How can a small helical protein hold a surface that mixes greasy side chains with polar groups and exposed backbone? Covering the greasy parts frees water, but every polar group buried alongside them needs a new hydrogen-bonding partner. That is the problem posed by this site on a Phage-Barnase-EndoU-ColicinE5/D-RelE like nuclease 3 domain-containing protein from an unclassified Bacteriovorax. All structures and binding effects described here are computed predictions, not measurements.

The target sequence, possibly one domain of the protein: MKPTSLSEIKISPANIGIALITKLEIDLVHVNYGLDCNTKKYKGKARSNFSEVEIANIFSSLEGLFLNPTGKKDEYLYFAYKIKYLKKFHLLAFCIHKNSINTAGIITLYKIKN

The starting binder, 69 residues long: MSEAFKKNVEAIRKASLAMGSSDKEFERMMDRLLKMYREGGATDAEIEKQVAFIANNPDAVKMFIEVLQ

Predicted complex (target, then binder):
Amino acid sequence: MKPTSLSEIKISPANIGIALITKLEIDLVHVNYGLDCNTKKYKGKARSNFSEVEIANIFSSLEGLFLNPTGKKDEYLYFAYKIKYLKKFHLLAFCIHKNSINTAGIITLYKIKN
Amino acid sequence: MSEAFKKNVEAIRKASLAMGSSDKEFERMMDRLLKMYREGGATDAEIEKQVAFIANNPDAVKMFIEVLQ
Repeated sequence: MKPTSLSEIKISPANIGIALITKLEIDLVHVNYGLDCNTKKYKGKARSNFSEVEIANIFSSLEGLFLNPTGKKDEYLYFAYKIKYLKKFHLLAFCIHKNSINTAGIITLYKIKN
Repeated sequence: MSEAFKKNVEAIRKASLAMGSSDKEFERMMDRLLKMYREGGATDAEIEKQVAFIANNPDAVKMFIEVLQ
């Protein structure tokens, strides 16, 4: 059984544009269960079982790549990348507040069908 | 901070000026950037590495201006 997890995890410094990310903020329930858009509740069945450490390792694999934001709204820069993990493509999405460039908030990570 | 750090800061300055920043704007942006790195817990060595990365990547200089101006 997976509890709701709002957590911060320290990582080895990772360059993301001008940001030097040393900390991730992760909501494991959001990542692994997703939110039903109609009910605004988490789905009853997990779509994945990523751990915090696993997500941190996937994020750190972006180190040294220059990554342009895919979007910008208010004070946040948004990033979304297709990555290969365990021989399957995944979408990794995260955001960085322009006033807190040491922290990335993990929005989602999921396997892309096909 | 090292001579390499000073060189990389100057490279960013020159690129920023070429993109339309004034000297005064550059100084404010760079001071703010370095302050955020330190408040985020980065060591001097980590900061030097990051500044070198920005100096060598024109798209990173664009992001520097876009975020900090």

At the outset, the binder's helix 2 meets the target's Ile18, Leu20, Asn99 and Ile101. Helix 3 runs past Pro13, Asn15 and Gly17, while helix 4 reaches Ile18, Phe66, Lys72, Leu77 and Lys98. Every replacement is in the binder, and each candidate is built on and compared with the incumbent, the best design so far.

## A ring at position 68

What happens on changing Leu68 to Phe in helix 4? Predicted affinity is lower. The leucine only grazes the target's Ile18, and with phenylalanine the binder cannot be placed with confidence. The rigid ring may fit poorly, but there are no reliable contacts to confirm this.

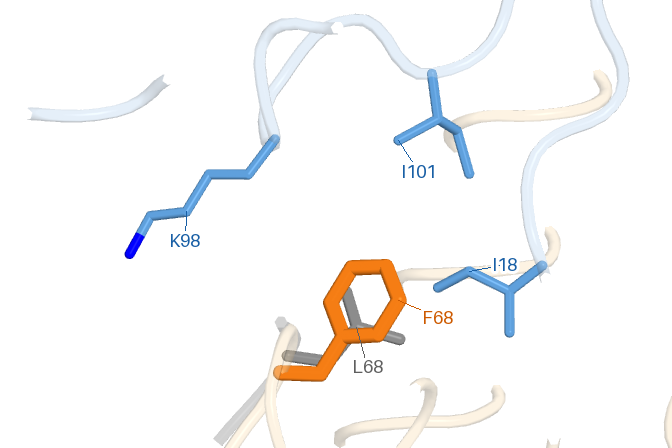
Leu68 to Phe near Ile18, Lys98 and Ile101, with the old side chain gray, the new one orange and target residues blue. In every panel, a dashed line is a polar contact in that particular model; some don't hold up in repeat predictions, and the text doesn't count them.

## An amide at position 36

What does Met36 to Gln do in helix 2? It gives higher predicted affinity. Methionine packs against the target's Asn99 and Ile101. Glutamine keeps that packing and adds hydrogen bonds to the backbone of Lys98, Ser100 and Ile101. Its amide can both donate and accept, which probably suits this loop's exposed peptide groups. This candidate becomes the incumbent.

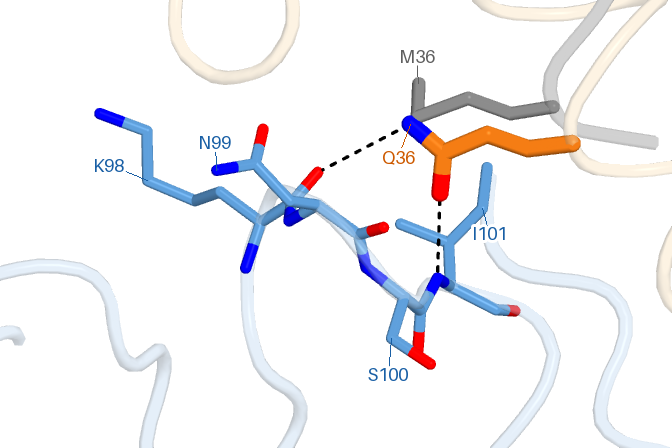
Met36 to Gln beside the target's Lys98, Asn99, Ser100 and Ile101.

## Helix 1

Does Asn8 to Ser matter? Predicted affinity is essentially unchanged. Neither side chain makes steady contact with the target, so there is little to gain or lose. The incumbent keeps Asn8.

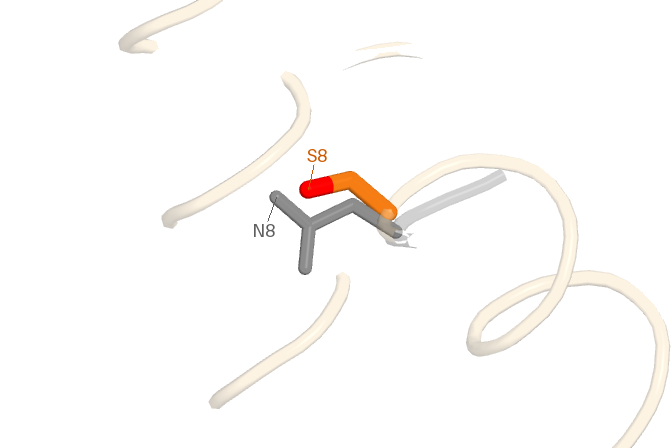
Asn8 to Ser, with no target residue near enough to draw.

## Two smaller side chains

How do Phe53 to Asp and Val67 to Ala fare together? Predicted affinity is much lower. In helix 3, aspartate still touches the target's Phe66 and adds a hydrogen bond to Asn15, but puts a charge where a ring was. In helix 4, alanine scarcely reaches Ile18, Leu77 and Lys98, against which valine packs. Lost nonpolar surface at either position could be responsible.

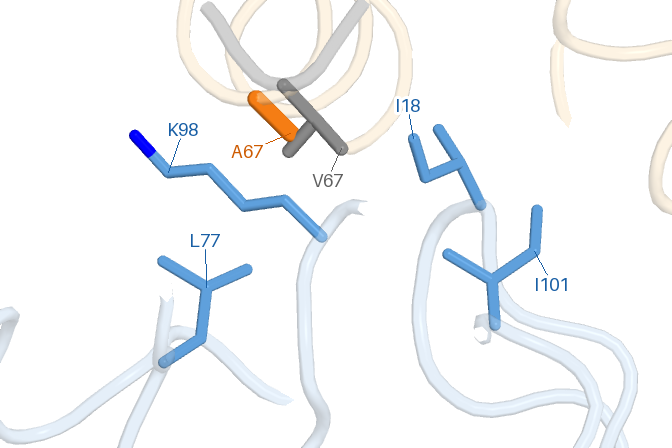
Val67 to Ala among the target's Ile18, Leu77, Lys98 and Ile101.

## Positions 46, 56 and 63

What follows from Glu46 to Asp, Asn56 to Lys and Met63 to Leu? Predicted affinity is higher. Residue 46 still rests on the target's Pro13, and residue 56 has no steady partner either way. Leucine keeps methionine's packing on Ile18 and Pro69 but leaves Gly17. The binder's Ala60 now meets the target's Phe66, and its Gln50 gains contact with Asn15. The helices may seat better, though no single replacement can be credited. All three carry forward.

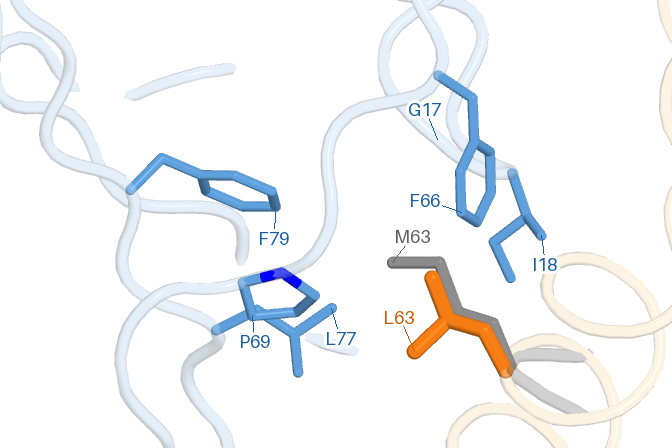
Met63 to Leu near the target's Gly17, Ile18, Phe66 and Pro69.

## Positions 32, 47 and 63

What about Arg32 to Glu, Ile47 to Ser and Leu63 to Tyr? This candidate has far lower predicted affinity. Arginine hydrogen-bonds to the target's Asn99 and the Lys98 backbone, whereas glutamate, shorter and unable to donate, holds neither. Serine loses isoleucine's faint touch on Leu20. Tyrosine leaves Ile18 and lies against Phe66, Asn68 and Pro69. Any of these changes could contribute.

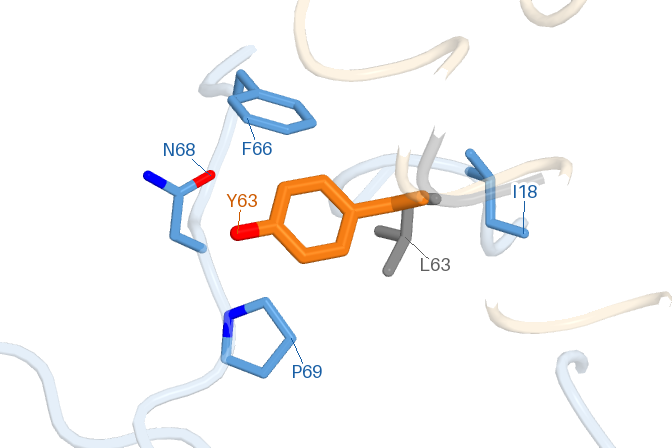
Leu63 to Tyr with the target's Ile18, Phe66, Asn68 and Pro69.

## Two acids in helix 2

What is the effect of Arg32 to Glu with Tyr37 to Glu? Predicted affinity is again much lower. Position 32 loses its hydrogen bonds as before. Tyr37 bonds to the target's Ile18 backbone and packs on Leu20 and Ile101. Glutamate keeps those two neighbours and bonds to the Leu20 backbone instead, but a charge between such greasy residues is probably costly. The two effects cannot be separated.

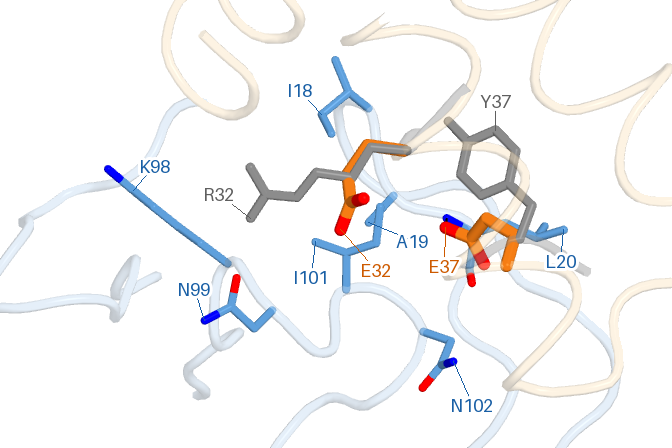
Tyr37 to Glu and Arg32 to Glu near the target's Ile18, Leu20, Lys98, Asn99 and Ile101.

## Positions 50 and 68

Where do Gln50 to Ala and Leu68 to Met lead? They lead to higher predicted affinity. Alanine gives up glutamine's hydrogen bonds to the target's Asn15 and the backbone of Gly17 and Ile18, and only brushes Asn15 and Leu20. Methionine reaches Ile101, where leucine has no steady contact. Perhaps its flexible chain fits where the phenylalanine ring does not, or the glutamine's bonds do little to repay the cost of shedding water. Both replacements join the incumbent.

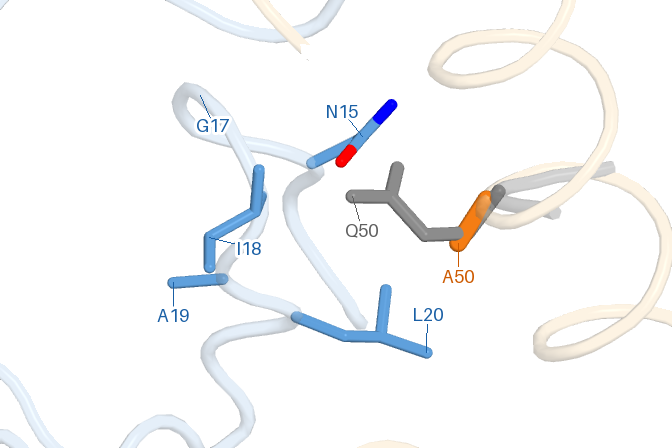
Gln50 to Ala facing the target's Asn15, Gly17, Ile18 and Leu20.

## Positions 36, 37 and 64

How does the binder respond to Gln36 to Thr, Tyr37 to Leu and Phe64 to Trp? Predicted affinity is far lower, and no dependable bound arrangement emerges. Threonine is probably too short for glutamine's bonds to the target's loop, and leucine lacks the hydroxyl to bond with the Ile18 backbone. Tryptophan adds bulk at a position that only skims Ile18. Their individual effects remain unknown.

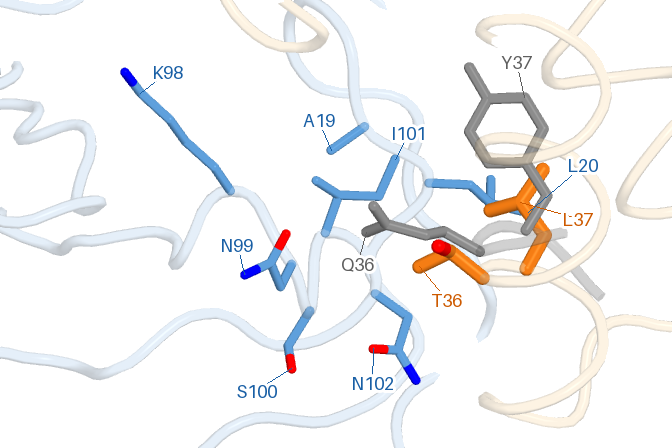
Gln36 to Thr and Tyr37 to Leu near the target's Leu20 and the loop from Lys98 to Asn102.

## Two larger side chains

What comes of Phe53 to Trp and Val67 to Leu? The pair gives much lower predicted affinity. Tryptophan spreads from the target's Phe66 onto Gly64 and Leu65. Leucine keeps Ile18 and Leu77 but loses Lys98, and the binder's Ala42 comes off Leu20. Since shrinking these two positions also lowers predicted affinity, shape may matter more than sheer contact area.

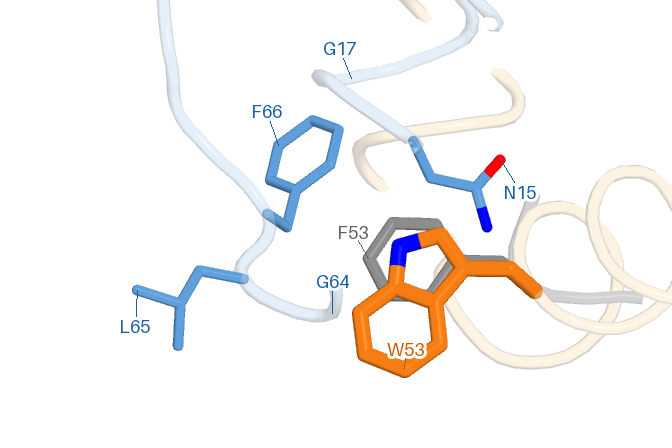
Phe53 to Trp beside the target's Gly64, Leu65 and Phe66.

## Positions 49, 50 and 64

What do Lys49 to Leu, Ala50 to Gly and Phe64 to Tyr bring? Predicted affinity is lower by a wide margin. Leucine just reaches the target's Asn15, glycine loses alanine's light touch on Leu20, and tyrosine skims Ile18 as phenylalanine does. The binder's Ala42 also leaves Leu20. These modest shifts explain little, though glycine may loosen helix 3.

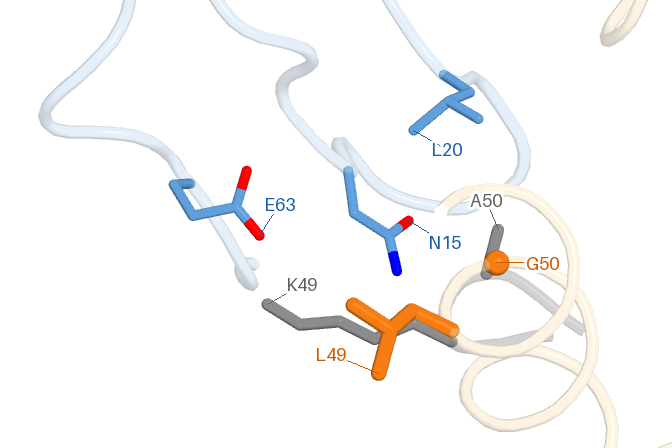
Ala50 to Gly and Lys49 to Leu near the target's Asn15, Leu20 and Glu63.

## A ring at position 40

What does Gly40 to Tyr do in helix 2? It leaves predicted affinity much lower. Glycine's backbone hydrogen-bonds to the target's Thr22. Tyrosine loses that bond, instead bonding to the Asn99 backbone and packing on Ser100 and Asn102. The binder's Gln36 also loses its bond to Ser100, and Ala42 leaves Leu20. Having no side chain probably lets this end of the helix lie close to the target.

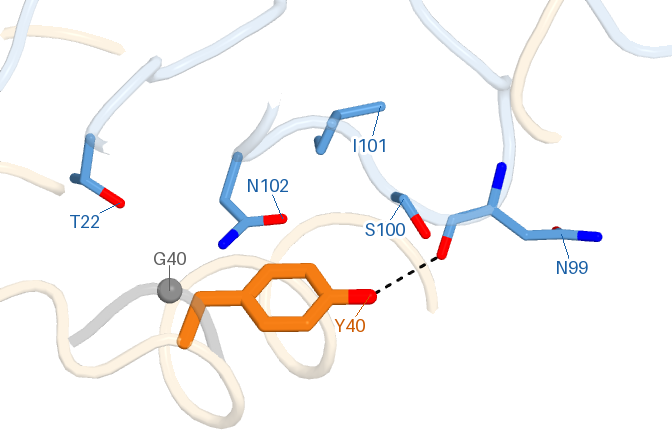
Gly40 to Tyr among the target's Thr22, Asn99, Ser100 and Asn102.

## A shorter acid

Does Glu39 to Asp make a difference? Predicted affinity stays about level. Both acids make only glancing contact with the target's Asn102, so their length seems unimportant at this edge. Glu39 is retained.

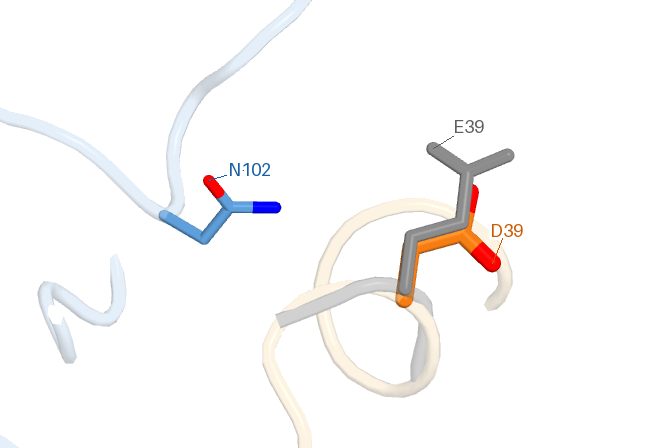
Glu39 to Asp next to the target's Asn102.

## Positions 60 and 64

How do Ala60 to Glu and Phe64 to Tyr turn out? Predicted affinity is substantially lower. Glutamate keeps alanine's contact with the target's Phe66 and adds Gly17, but its charge gains no partner. Tyrosine still only grazes Ile18. The binder's Ala42 and Met68 lose Leu20 and Ile101 respectively, suggesting that one or both replacements disturb how the helices sit.

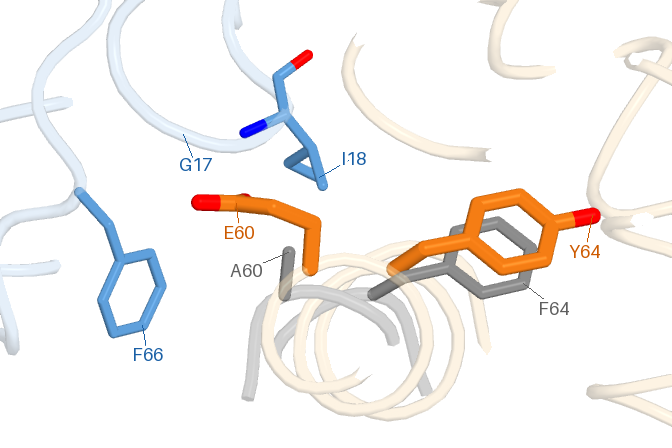
Ala60 to Glu and Phe64 to Tyr near the target's Gly17, Ile18 and Phe66.

## Positions 47 and 63

What results from Ile47 to Tyr and Leu63 to Met? The result is far lower predicted affinity. Tyrosine loses isoleucine's slight contact with the target's Leu20, and methionine keeps Ile18 and Phe66 but misses Pro69. The binder's Asp46 shifts from Pro13 to Leu20, which Ala42 leaves. Methionine is present in earlier incumbents, so the tyrosine is a plausible but unproven cause.

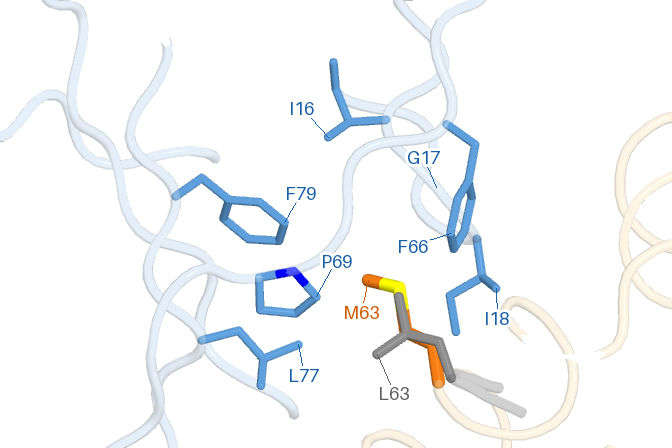
Leu63 to Met near the target's Ile18, Phe66 and Pro69.

## Positions 40, 46 and 66

What happens with Gly40 to Lys, Asp46 to Asn and Glu66 to Tyr? Predicted affinity is much lower. Lysine touches the target's Asn102 but, like tyrosine at position 40, forfeits the Thr22 bond. Asparagine keeps Pro13 and adds Leu20. Tyr66 packs on Lys72, Leu77 and Lys98 at the expense of glutamate's salt bridge to Lys72. The added packing apparently fails to offset the lost polar links.

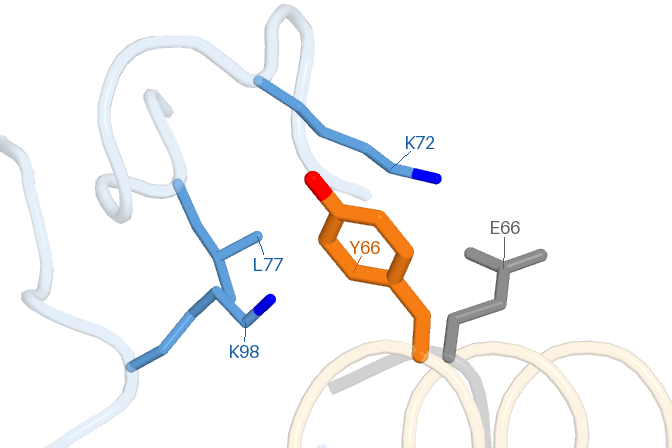
Glu66 to Tyr facing the target's Lys72, Leu77 and Lys98.

## A base at position 37

What does Tyr37 to Arg do alone? Predicted affinity is far lower, with no trustworthy model of the complex. Arginine can donate hydrogen bonds, but it would bring a charge to where the tyrosine ring packs on the target's Leu20 and Ile101. Together with the glutamate and leucine candidates, this suggests that the position needs both a ring and a neutral hydrogen-bonding tip.

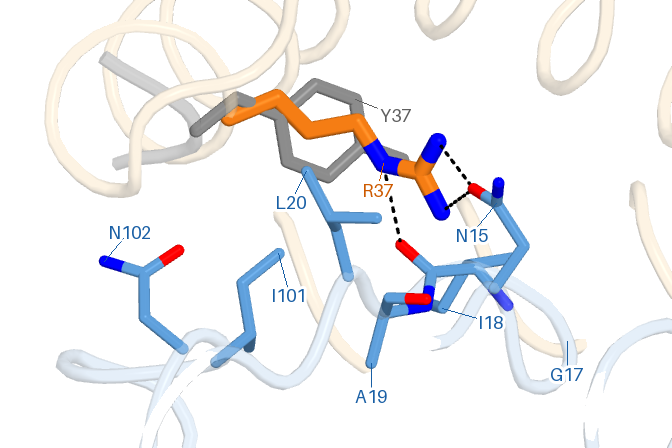
Tyr37 to Arg near the target's Ile18, Leu20 and Ile101.

## Around the loop after helix 2

How do Glu39 to Gln, Ala42 to Arg and Ile47 to Trp fare? They give much lower predicted affinity, and the binder's placement becomes uncertain. In the incumbent, Ala42 packs on the target's Leu20, Ile47 brushes it, and Glu39 brushes Asn102. Two bulky side chains may crowd Leu20, although no contacts are available to show it.

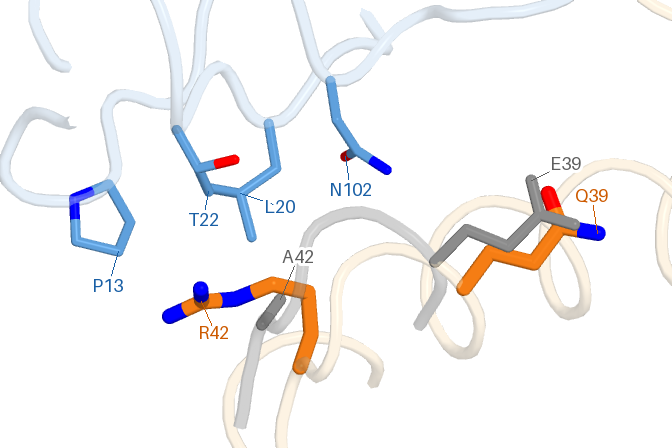
Ala42 to Arg and Glu39 to Gln near the target's Pro13, Leu20, Thr22 and Asn102.

## Positions 37, 40 and 63

What follows from Tyr37 to Lys, Gly40 to Ala and Leu63 to Met? Once more, predicted affinity is far lower, without a reliable bound structure. Lysine removes the ring from the target's Leu20 and Ile101, alanine adds a methyl where the backbone meets Thr22, and methionine replaces leucine's fit against Ile18, Phe66 and Pro69. The single replacements at 37 and 40 make those positions the likelier causes.

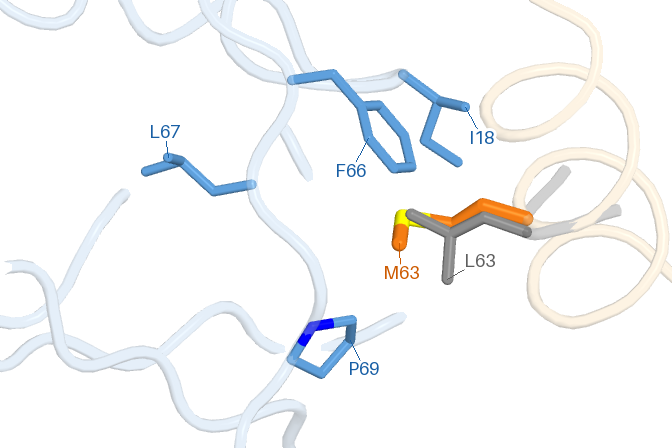
Leu63 to Met beside the target's Ile18, Phe66, Leu67 and Pro69.

## The resulting design

The best design overall carries Met36 to Gln, Glu46 to Asp, Gln50 to Ala, Asn56 to Lys, Met63 to Leu and Leu68 to Met. Its predicted affinity is much higher than the starting binder's, and its interface is modelled with confidence.

Its sequence: MSEAFKKNVEAIRKASLAMGSSDKEFERMMDRLLKQYREGGATDADIEKAVAFIAKNPDAVKLFIEVMQ

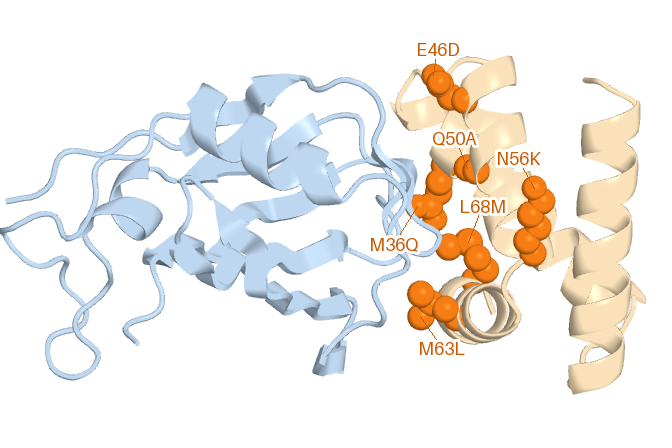
The whole final complex, with the target pale blue, the binder pale orange and side chains that differ from the start as orange spheres.

## What this target wants

In helix 2, the predictions favor Gln36 for hydrogen bonds to the target's loop backbone from Lys98 to Ile101, Tyr37 for a neutral ring against Leu20 and Ile101, and Gly40 for a close approach to Thr22. These have the clearest support, because each position is tested alone.

Evidence from combined replacements favors a long hydrogen-bond donor at binder position 32 and an acid at 66 facing the target's Lys72. It also favors well-fitted nonpolar residues: Phe53 and Ala60 on the target's Phe66, Leu63 and Val67 on Ile18, flexible Met68 on Ile101, and alanine at 42 and 50 near Leu20.

The predictions argue against charge at binder position 37, a side chain at 40 and a phenylalanine ring at 68, and less directly against resizing 53 and 67 or adding bulk around the target's Leu20. Extra contacts alone do not bring higher predicted affinity, and conservative changes at the peripheral binder positions 8 and 39 make little difference.